This site on a MoaD family protein from Methanocorpusculaceae poses a mixed chemical problem. Greasy leucine, methionine and phenylalanine side chains share the surface with lysines and an aspartate, and the neighbouring loops are rich in glycine, which offers little except backbone. A binder has to cover the nonpolar parts while compensating the polar groups for any water it displaces.

The target sequence is: MPQITIRSFAKFRELFGEVNTVSVPEGTSILGALLAFAKTQKDGMDELFAGGKLGSHIILMYNRERIDSDDAKTIHMAEGDELVIYPPVSGG

The starting binder is a nanobody (VHH): QLQLVESGGGLVQAGGSLRLSCTASGSSYLMGWFRQGPGKEREFVAVIFLDDGSTYYVDSVKGRFTISRDNAKNTLYLQMNSLKSEDTAVYYCAAATDYNTLDYYWGKGTRVTVSS

All structures and outcomes here are predicted by computation, and none is measured in an experiment. Residues are numbered sequentially along each chain, without an antibody numbering scheme.

At the start, binder F49, Y56 and L102 cover the nonpolar patch formed by target L31, L35, M45 and F49. Binder N100 hydrogen-bonds to the loop around target S29. Salt bridges join binder D51 and D52 to target K39, binder K62 to target D46, and binder D103 to target K73. Each mutant is made from the best design so far and compared with it.

## Mutant 1: Y104→F

Binder Y104 only grazes target G52, and Y104→F removes its hydroxyl while keeping the ring. The interface after this replacement is predicted to be less stable. The mutant cannot be placed on the target with confidence, and the faint original contact does not explain the loss. Tyrosine stays.

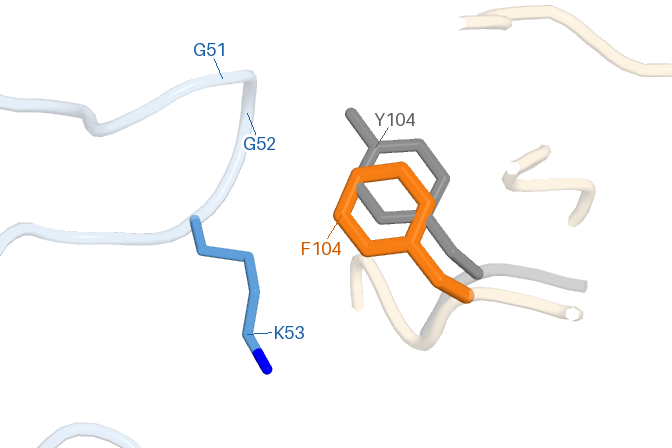
Binder Y104→F near target G51, G52 and K53, with the old side chain in gray, the new one in orange and target residues in blue. Dashes in these pictures mark polar contacts in a single prediction; a bond that most other predictions lack is treated as absent in the text.

## Mutant 2: Y104→D

Y104→D exchanges the same ring beside target G52 for a short, negatively charged side chain. The predicted change in binding is a large decrease, and no reliable pose emerges. Aspartate may fare worse than phenylalanine because it gives up the ring and adds a charge that is costly to shield from water. The starting design is kept.

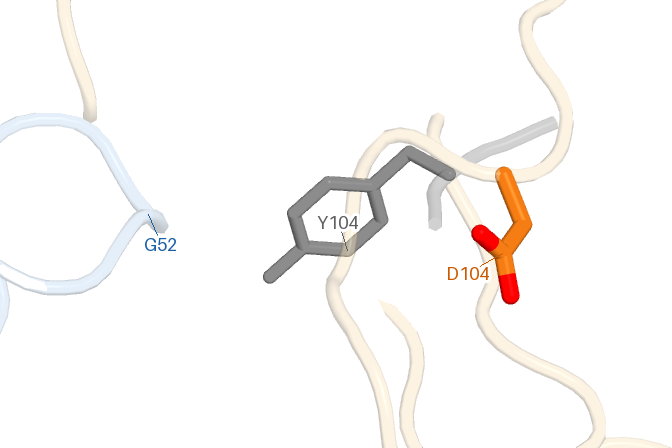
Binder Y104→D beside target G52, with the mutant laid onto the earlier design's pose.

## Mutant 3: L102→P

Binder L102, here replaced by proline, rests against target L31, L35 and F49. In the L102→P mutant, the modelled interaction is greatly weakened, so leucine remains. The bound arrangement is uncertain, but proline has less reach, lacks a backbone NH and restricts the shape of a loop, any of which could spoil the fit.

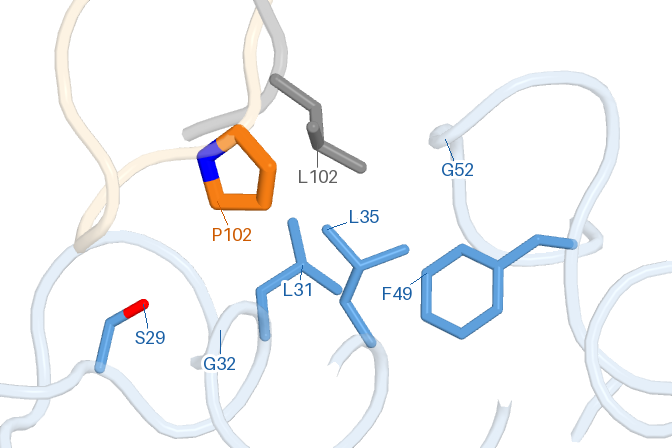
Binder L102→P among target L31, G32, L35 and F49.

## Mutant 4: D103→S

Binder D103 forms a salt bridge with target K73. When you put D103→S into the binder, predicted affinity falls sharply, and the mutant has no trustworthy pose. Serine is polar but neutral, which suggests that the charge opposite the lysine matters. Aspartate is retained.

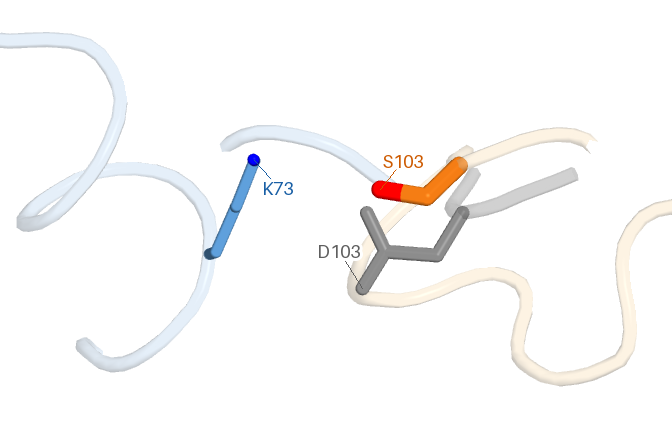
Binder D103→S opposite target K73.

## Mutant 5: F49→Y

F49→Y adds a hydroxyl to the binder ring that lies against target L35, K39 and M45. The modelled interface is about as stable as before. Tyrosine touches the same residues, so the ring probably does the work and the hydroxyl is simply tolerated. The replacement is not carried forward.

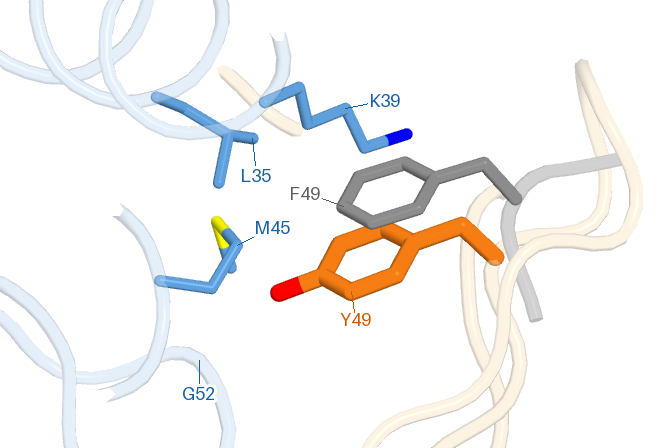
Binder F49→Y with target L35, K39, M45 and G52.

## Mutant 6: Y99→Q

Binder Y99 leans on target G32, in a helix, and Y99→Q substitutes a slimmer, flexible amide. The computed effect on binding is an increase, making this the best design so far.

Q99 only brushes target G32 and L35, and binder L102 loses its contact with target F49, so the contacts do not account for the gain. Perhaps glutamine is easier to accommodate against the helix than a rigid ring.

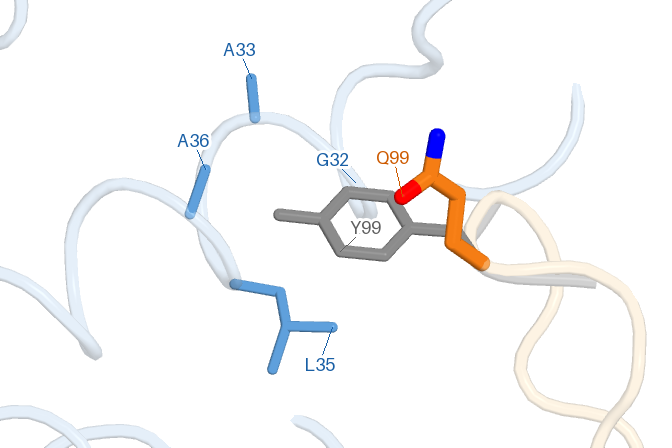
Binder Y99→Q beside target G32, A33, L35 and A36.

## Mutant 7: Y104→F

In the design carrying Q99, binder Y104 hydrogen-bonds to the backbone of target G51. In its Y104→F mutant, the interaction is predicted to weaken. Phenylalanine settles against target F49 but cannot make the hydrogen bond, and the new packing apparently does not repay that loss. Y104 is kept.

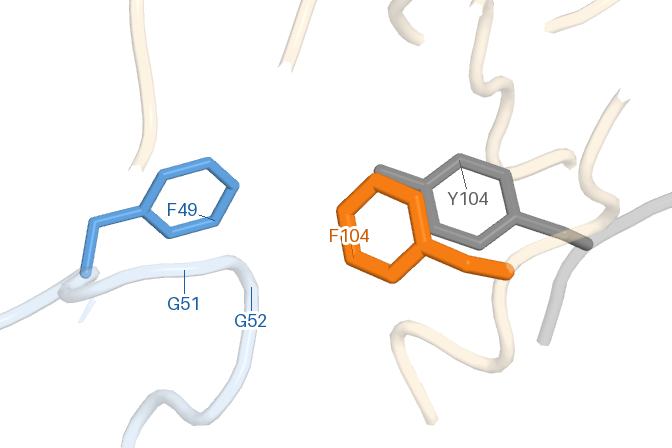
Binder Y104→F near target F49, G51 and G52.

## Mutant 8: S28→A

Binder S28 has no lasting contact with the target. When you introduce S28→A, predicted affinity roughly holds. Alanine makes no lasting contact either, which probably explains the indifference. Elsewhere, the hydrogen bond from binder Y104 moves from the backbone of target G51 to that of G52. The replacement is not adopted.

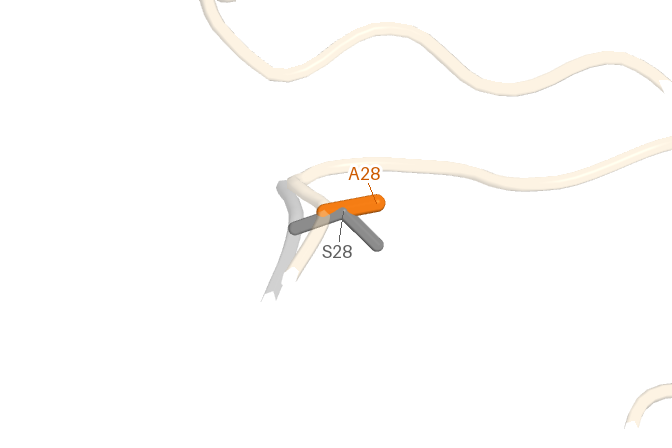
Binder S28→A, with no target residue close enough to be drawn.

## Mutant 9: T101→E

Binder T101 sits against target K73, and T101→E puts a longer, acidic side chain near that lysine. The interface is expected to be much less stable, and its geometry cannot be assigned with confidence.

An opposite charge nearby does not guarantee a useful salt bridge. Target K73 already has a partner in binder D103, and compact threonine may suit this loop better than another acid does. Threonine stays.

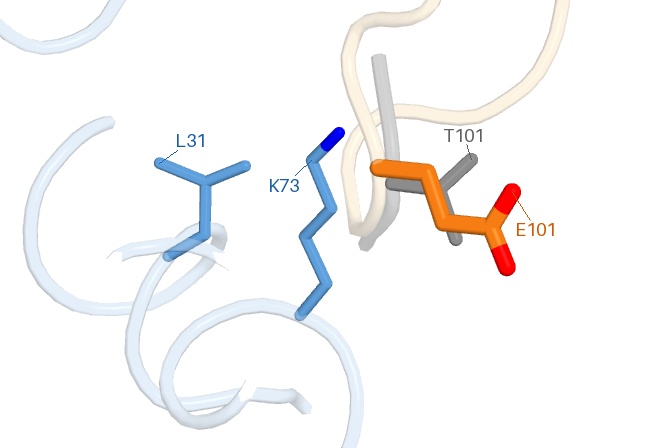
Binder T101→E near target L31 and K73.

## Mutant 10: L102→P

L102→P is now made in the Q99 design, where the leucine touches target L31, L35 and G52. The predicted result is a large drop in binding, again without a dependable pose. The same outcome in both backgrounds suggests a local cause, either lost nonpolar packing or a distorted loop. Leucine is retained.

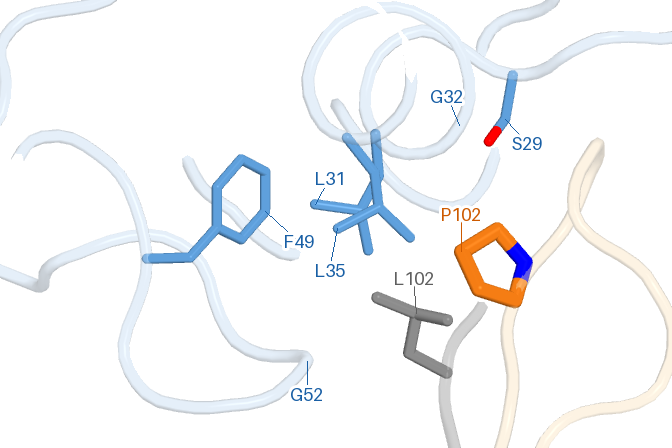
Binder L102→P with target L31, L35, F49 and G52.

## Mutant 11: S54→Y

Binder S54 just reaches target K39, and S54→Y gives it a large aromatic side chain. In this mutant, the modelled interaction is strengthened, and Y54 joins Q99 in the best design so far.

The ring lies against target K39 and M45. Lysine has a long hydrocarbon stem beneath its charge, so both residues offer nonpolar surface, and covering it is a likely source of the gain. The surroundings adjust too: binder Y56 gains packing and a hydrogen bond with target D46, and binder F44 meets target G52. In exchange, binder F34 loses its contact with target G51, binder L102 its contact with target G52, and binder Y104 its hydrogen bond to target G51.

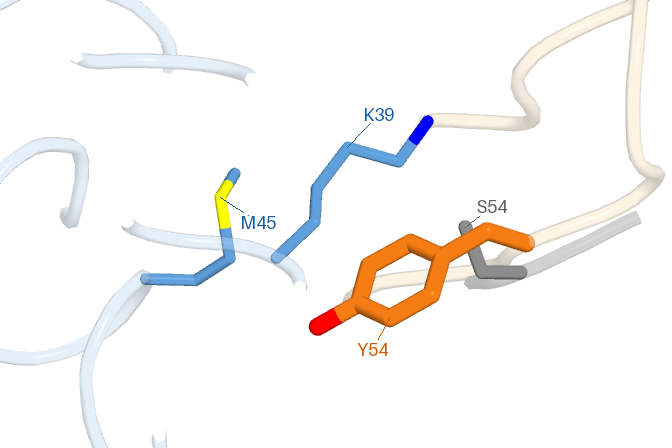
Binder S54→Y beside target K39 and M45.

## Mutant 12: Y56→N

Binder Y56 contacts target M45, D46 and A50 and hydrogen-bonds to that aspartate. When you make Y56→N, computed affinity falls steeply, so tyrosine remains.

Asparagine keeps the hydrogen bond and still touches target M45, but the rest of the ring's packing disappears and the binder shifts. Binder F44, T101 and L102 lose contact with target G52, K73 and F49, respectively. The ring seems to help seat the whole binder, which the hydrogen bond alone does not achieve.

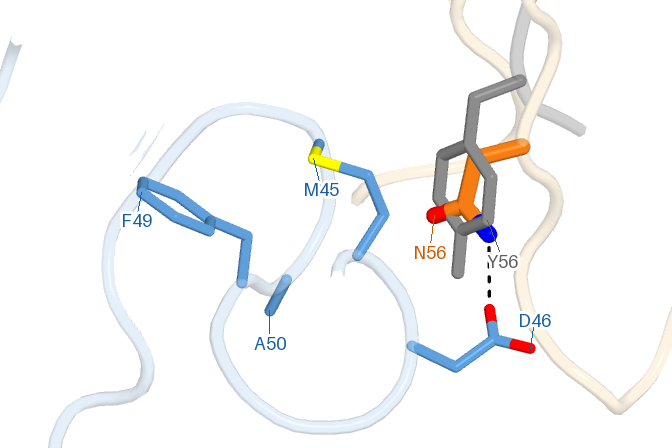
Binder Y56→N with target M45, D46, F49 and A50.

## Mutant 13: Y29→E

Binder Y29 makes glancing contact with target L35 and K39, and Y29→E turns it into an acid. The interface is predicted to be more stable, and E29 is carried forward with Y54 and Q99.

Glutamate has no persistent target contact, and binder N100 loses its hydrogen bond to the backbone of target G27, so the contacts leave the gain unexplained. Longer-range attraction to target K39 is one possibility, and the removal of a poorly seated ring is another.

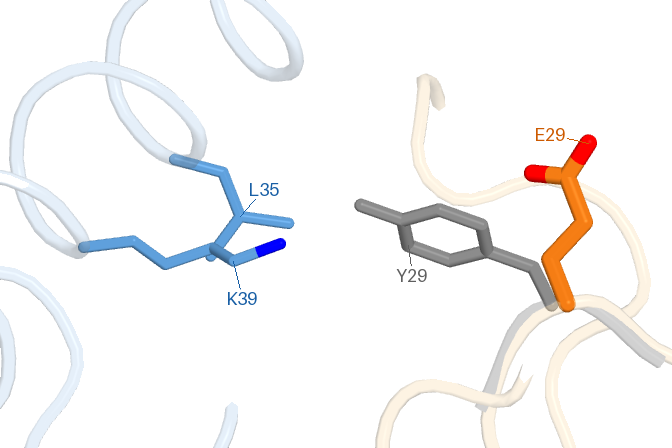
Binder Y29→E near target L35 and K39.

## Mutant 14: Y54→L

Y54→L replaces the binder ring covering target K39 and M45 with a branched aliphatic side chain. The computed change in binding is a large decrease, and Y54 stays.

Leucine makes no sustained contact with the target. Binder F49 picks up target M45, but binder Y56 loses its hydrogen bond to target D46 and its contact with A50, and binder T101 parts from target K73. Being hydrophobic appears insufficient here without the reach or flat face of the ring.

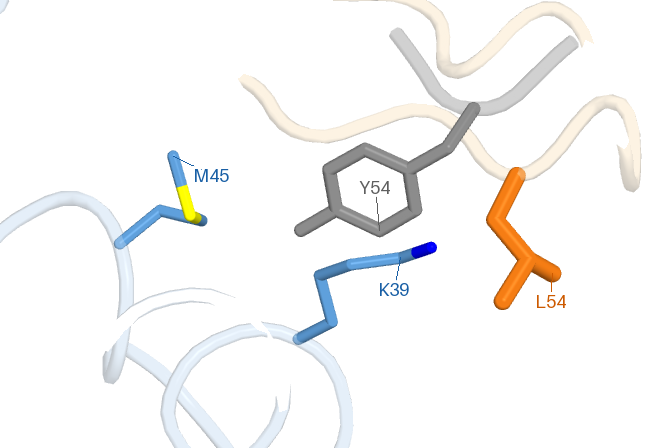
Binder Y54→L with target K39 and M45.

## Mutant 15: Y104→F

Binder Y104 now rests on target G52 and hydrogen-bonds to its backbone. With Y104→F in this background, the predicted interaction is much weaker, so tyrosine is kept.

Phenylalanine has no stable hold on the target, and binder Y56 loses contact with target A50. This replacement has been unfavorable in each background, which points to the hydroxyl. A glycine-rich loop leaves its backbone accessible, and tyrosine can bond to it where phenylalanine cannot.

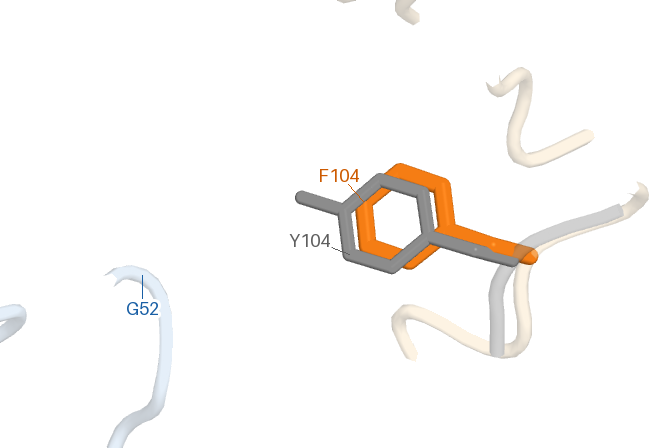
Binder Y104→F beside target G52.

## Mutant 16: Y54→D

Binder Y54 lies across target K39 and M45, and Y54→D offers the lysine a carboxylate instead. When you put it into the binder, expected affinity drops a long way, and the replacement is discarded.

D54 does touch target K39 and forms a salt bridge with it, but no longer reaches M45, while binder Y56 lets go of target D46. Binder F44 moves from target G52 to A50, and binder F34 and F49 gain contact with target G52 and M45, respectively. Charged groups give up favorable hydration when they pair, so the bridge probably returns less than the ring does.

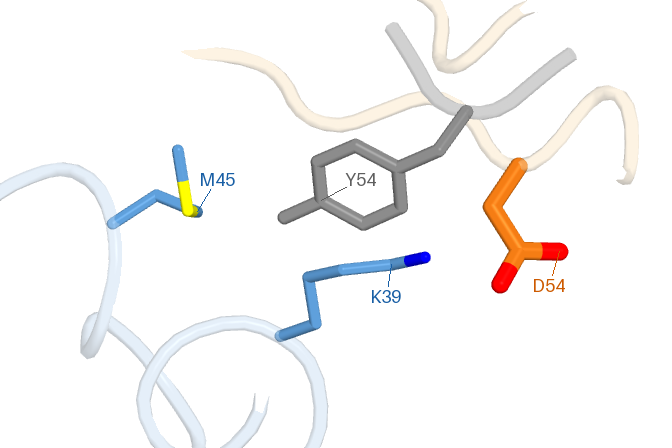
Binder Y54→D near target K39 and M45.

## Mutant 17: D52→P

Binder D52, changed here to proline, makes a salt bridge with target K39. After D52→P, the modelled interface is far less stable, and no convincing pose is found. Proline both removes the charge and constrains the backbone, and this mutant cannot separate those effects. Aspartate remains.

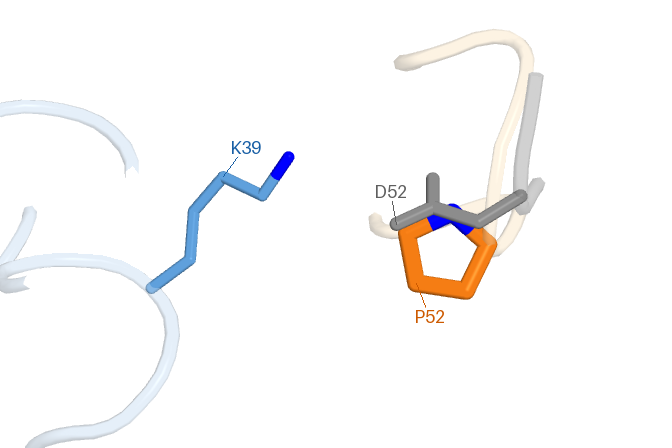
Binder D52→P opposite target K39.

## Mutant 18: Y54→S

Y54→S restores the original serine in place of the binder ring on target K39 and M45. Predicted binding shows a large decrease, so Y54 is retained.

Serine only skims target K39. Binder Y56 gains contact with that lysine but loses its hold on target D46 and A50. Leucine, aspartate and serine at position 54 all cost binder Y56 its hydrogen bond to target D46, suggesting that Y54 also helps to position its neighbour.

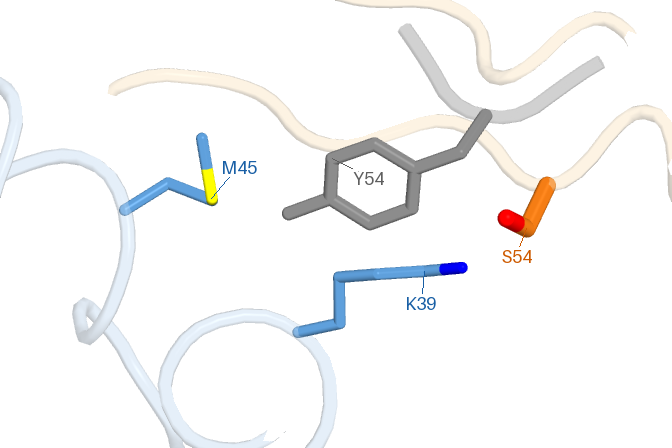
Binder Y54→S beside target K39 and M45.

## Mutant 19: L102→I

Binder L102 nestles against target L31, L35 and F49, and L102→I keeps its size while moving the branch closer to the backbone. In this mutant, the computed interaction is greatly weakened, so leucine stays.

Isoleucine still touches target L31 and L35 but meets G52 in place of F49. Binder Y104 switches its hydrogen bond from the backbone of target G52 to that of G51, and binder F44 and Y56 lose contact with target G52 and A50, respectively. The patch seems to select for shape as well as hydrophobicity.

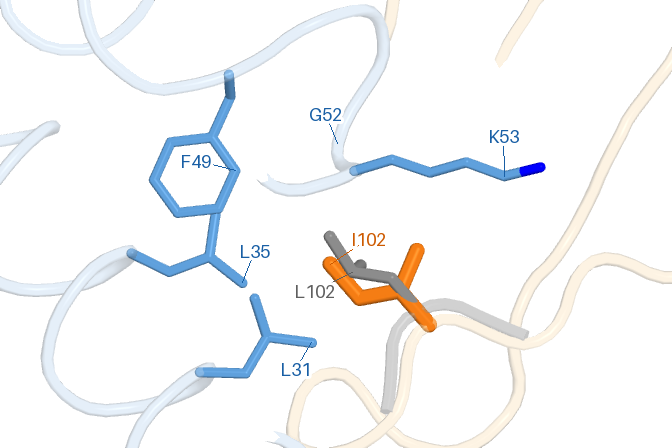
Binder L102→I among target L31, L35, F49, G52 and K53.

## The final design

The best design overall carries Y29→E/S54→Y/Y99→Q. It is predicted to bind far better than the starting nanobody, and its interface is modelled with confidence.

Its sequence is: QLQLVESGGGLVQAGGSLRLSCTASGSSELMGWFRQGPGKEREFVAVIFLDDGYTYYVDSVKGRFTISRDNAKNTLYLQMNSLKSEDTAVYYCAAATDQNTLDYYWGKGTRVTVSS

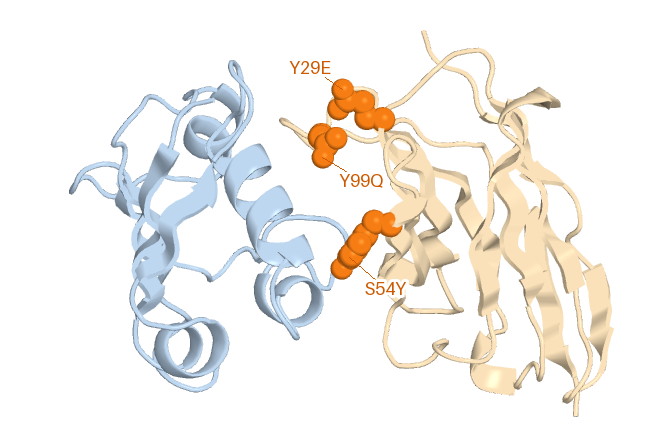
The whole final complex, with the target in pale blue, the binder in pale orange and the side chains that differ from the start as orange spheres.

## What this target wants from a binder

The predictions favor aromatic rings over the helical surface at target L35, K39 and M45. Binder position 49 accepts phenylalanine or tyrosine, while tyrosine is the best residue tried at both 54 and 56, the latter also bonding to target D46. The patch at target L31, L35 and F49 favors leucine at binder 102, and the backbone around target G51 and G52 favors a tyrosine hydroxyl at binder 104.

Around this core, the predictions favor aspartates at binder 52 and 103, facing target K39 and K73, and threonine over glutamate at binder 101. At binder 29 and 99, glutamate and glutamine respectively do better than tyrosine, for reasons the contacts leave open. The final model also has binder N100 bonding to target S29, binder K62 pairing with target D46 and binder F44 covering target G51 and G52, while binder D59 sits close to the like charge of target D46. No mutant tests those positions.

The predictions argue against proline at binder 52 or 102, smaller side chains at 54 or 56, and trading the ring at 54 for a salt bridge. They also disfavor replacements that look conservative, such as L102→I and Y104→F, where the fit appears to depend on the placement of a branch or a hydroxyl.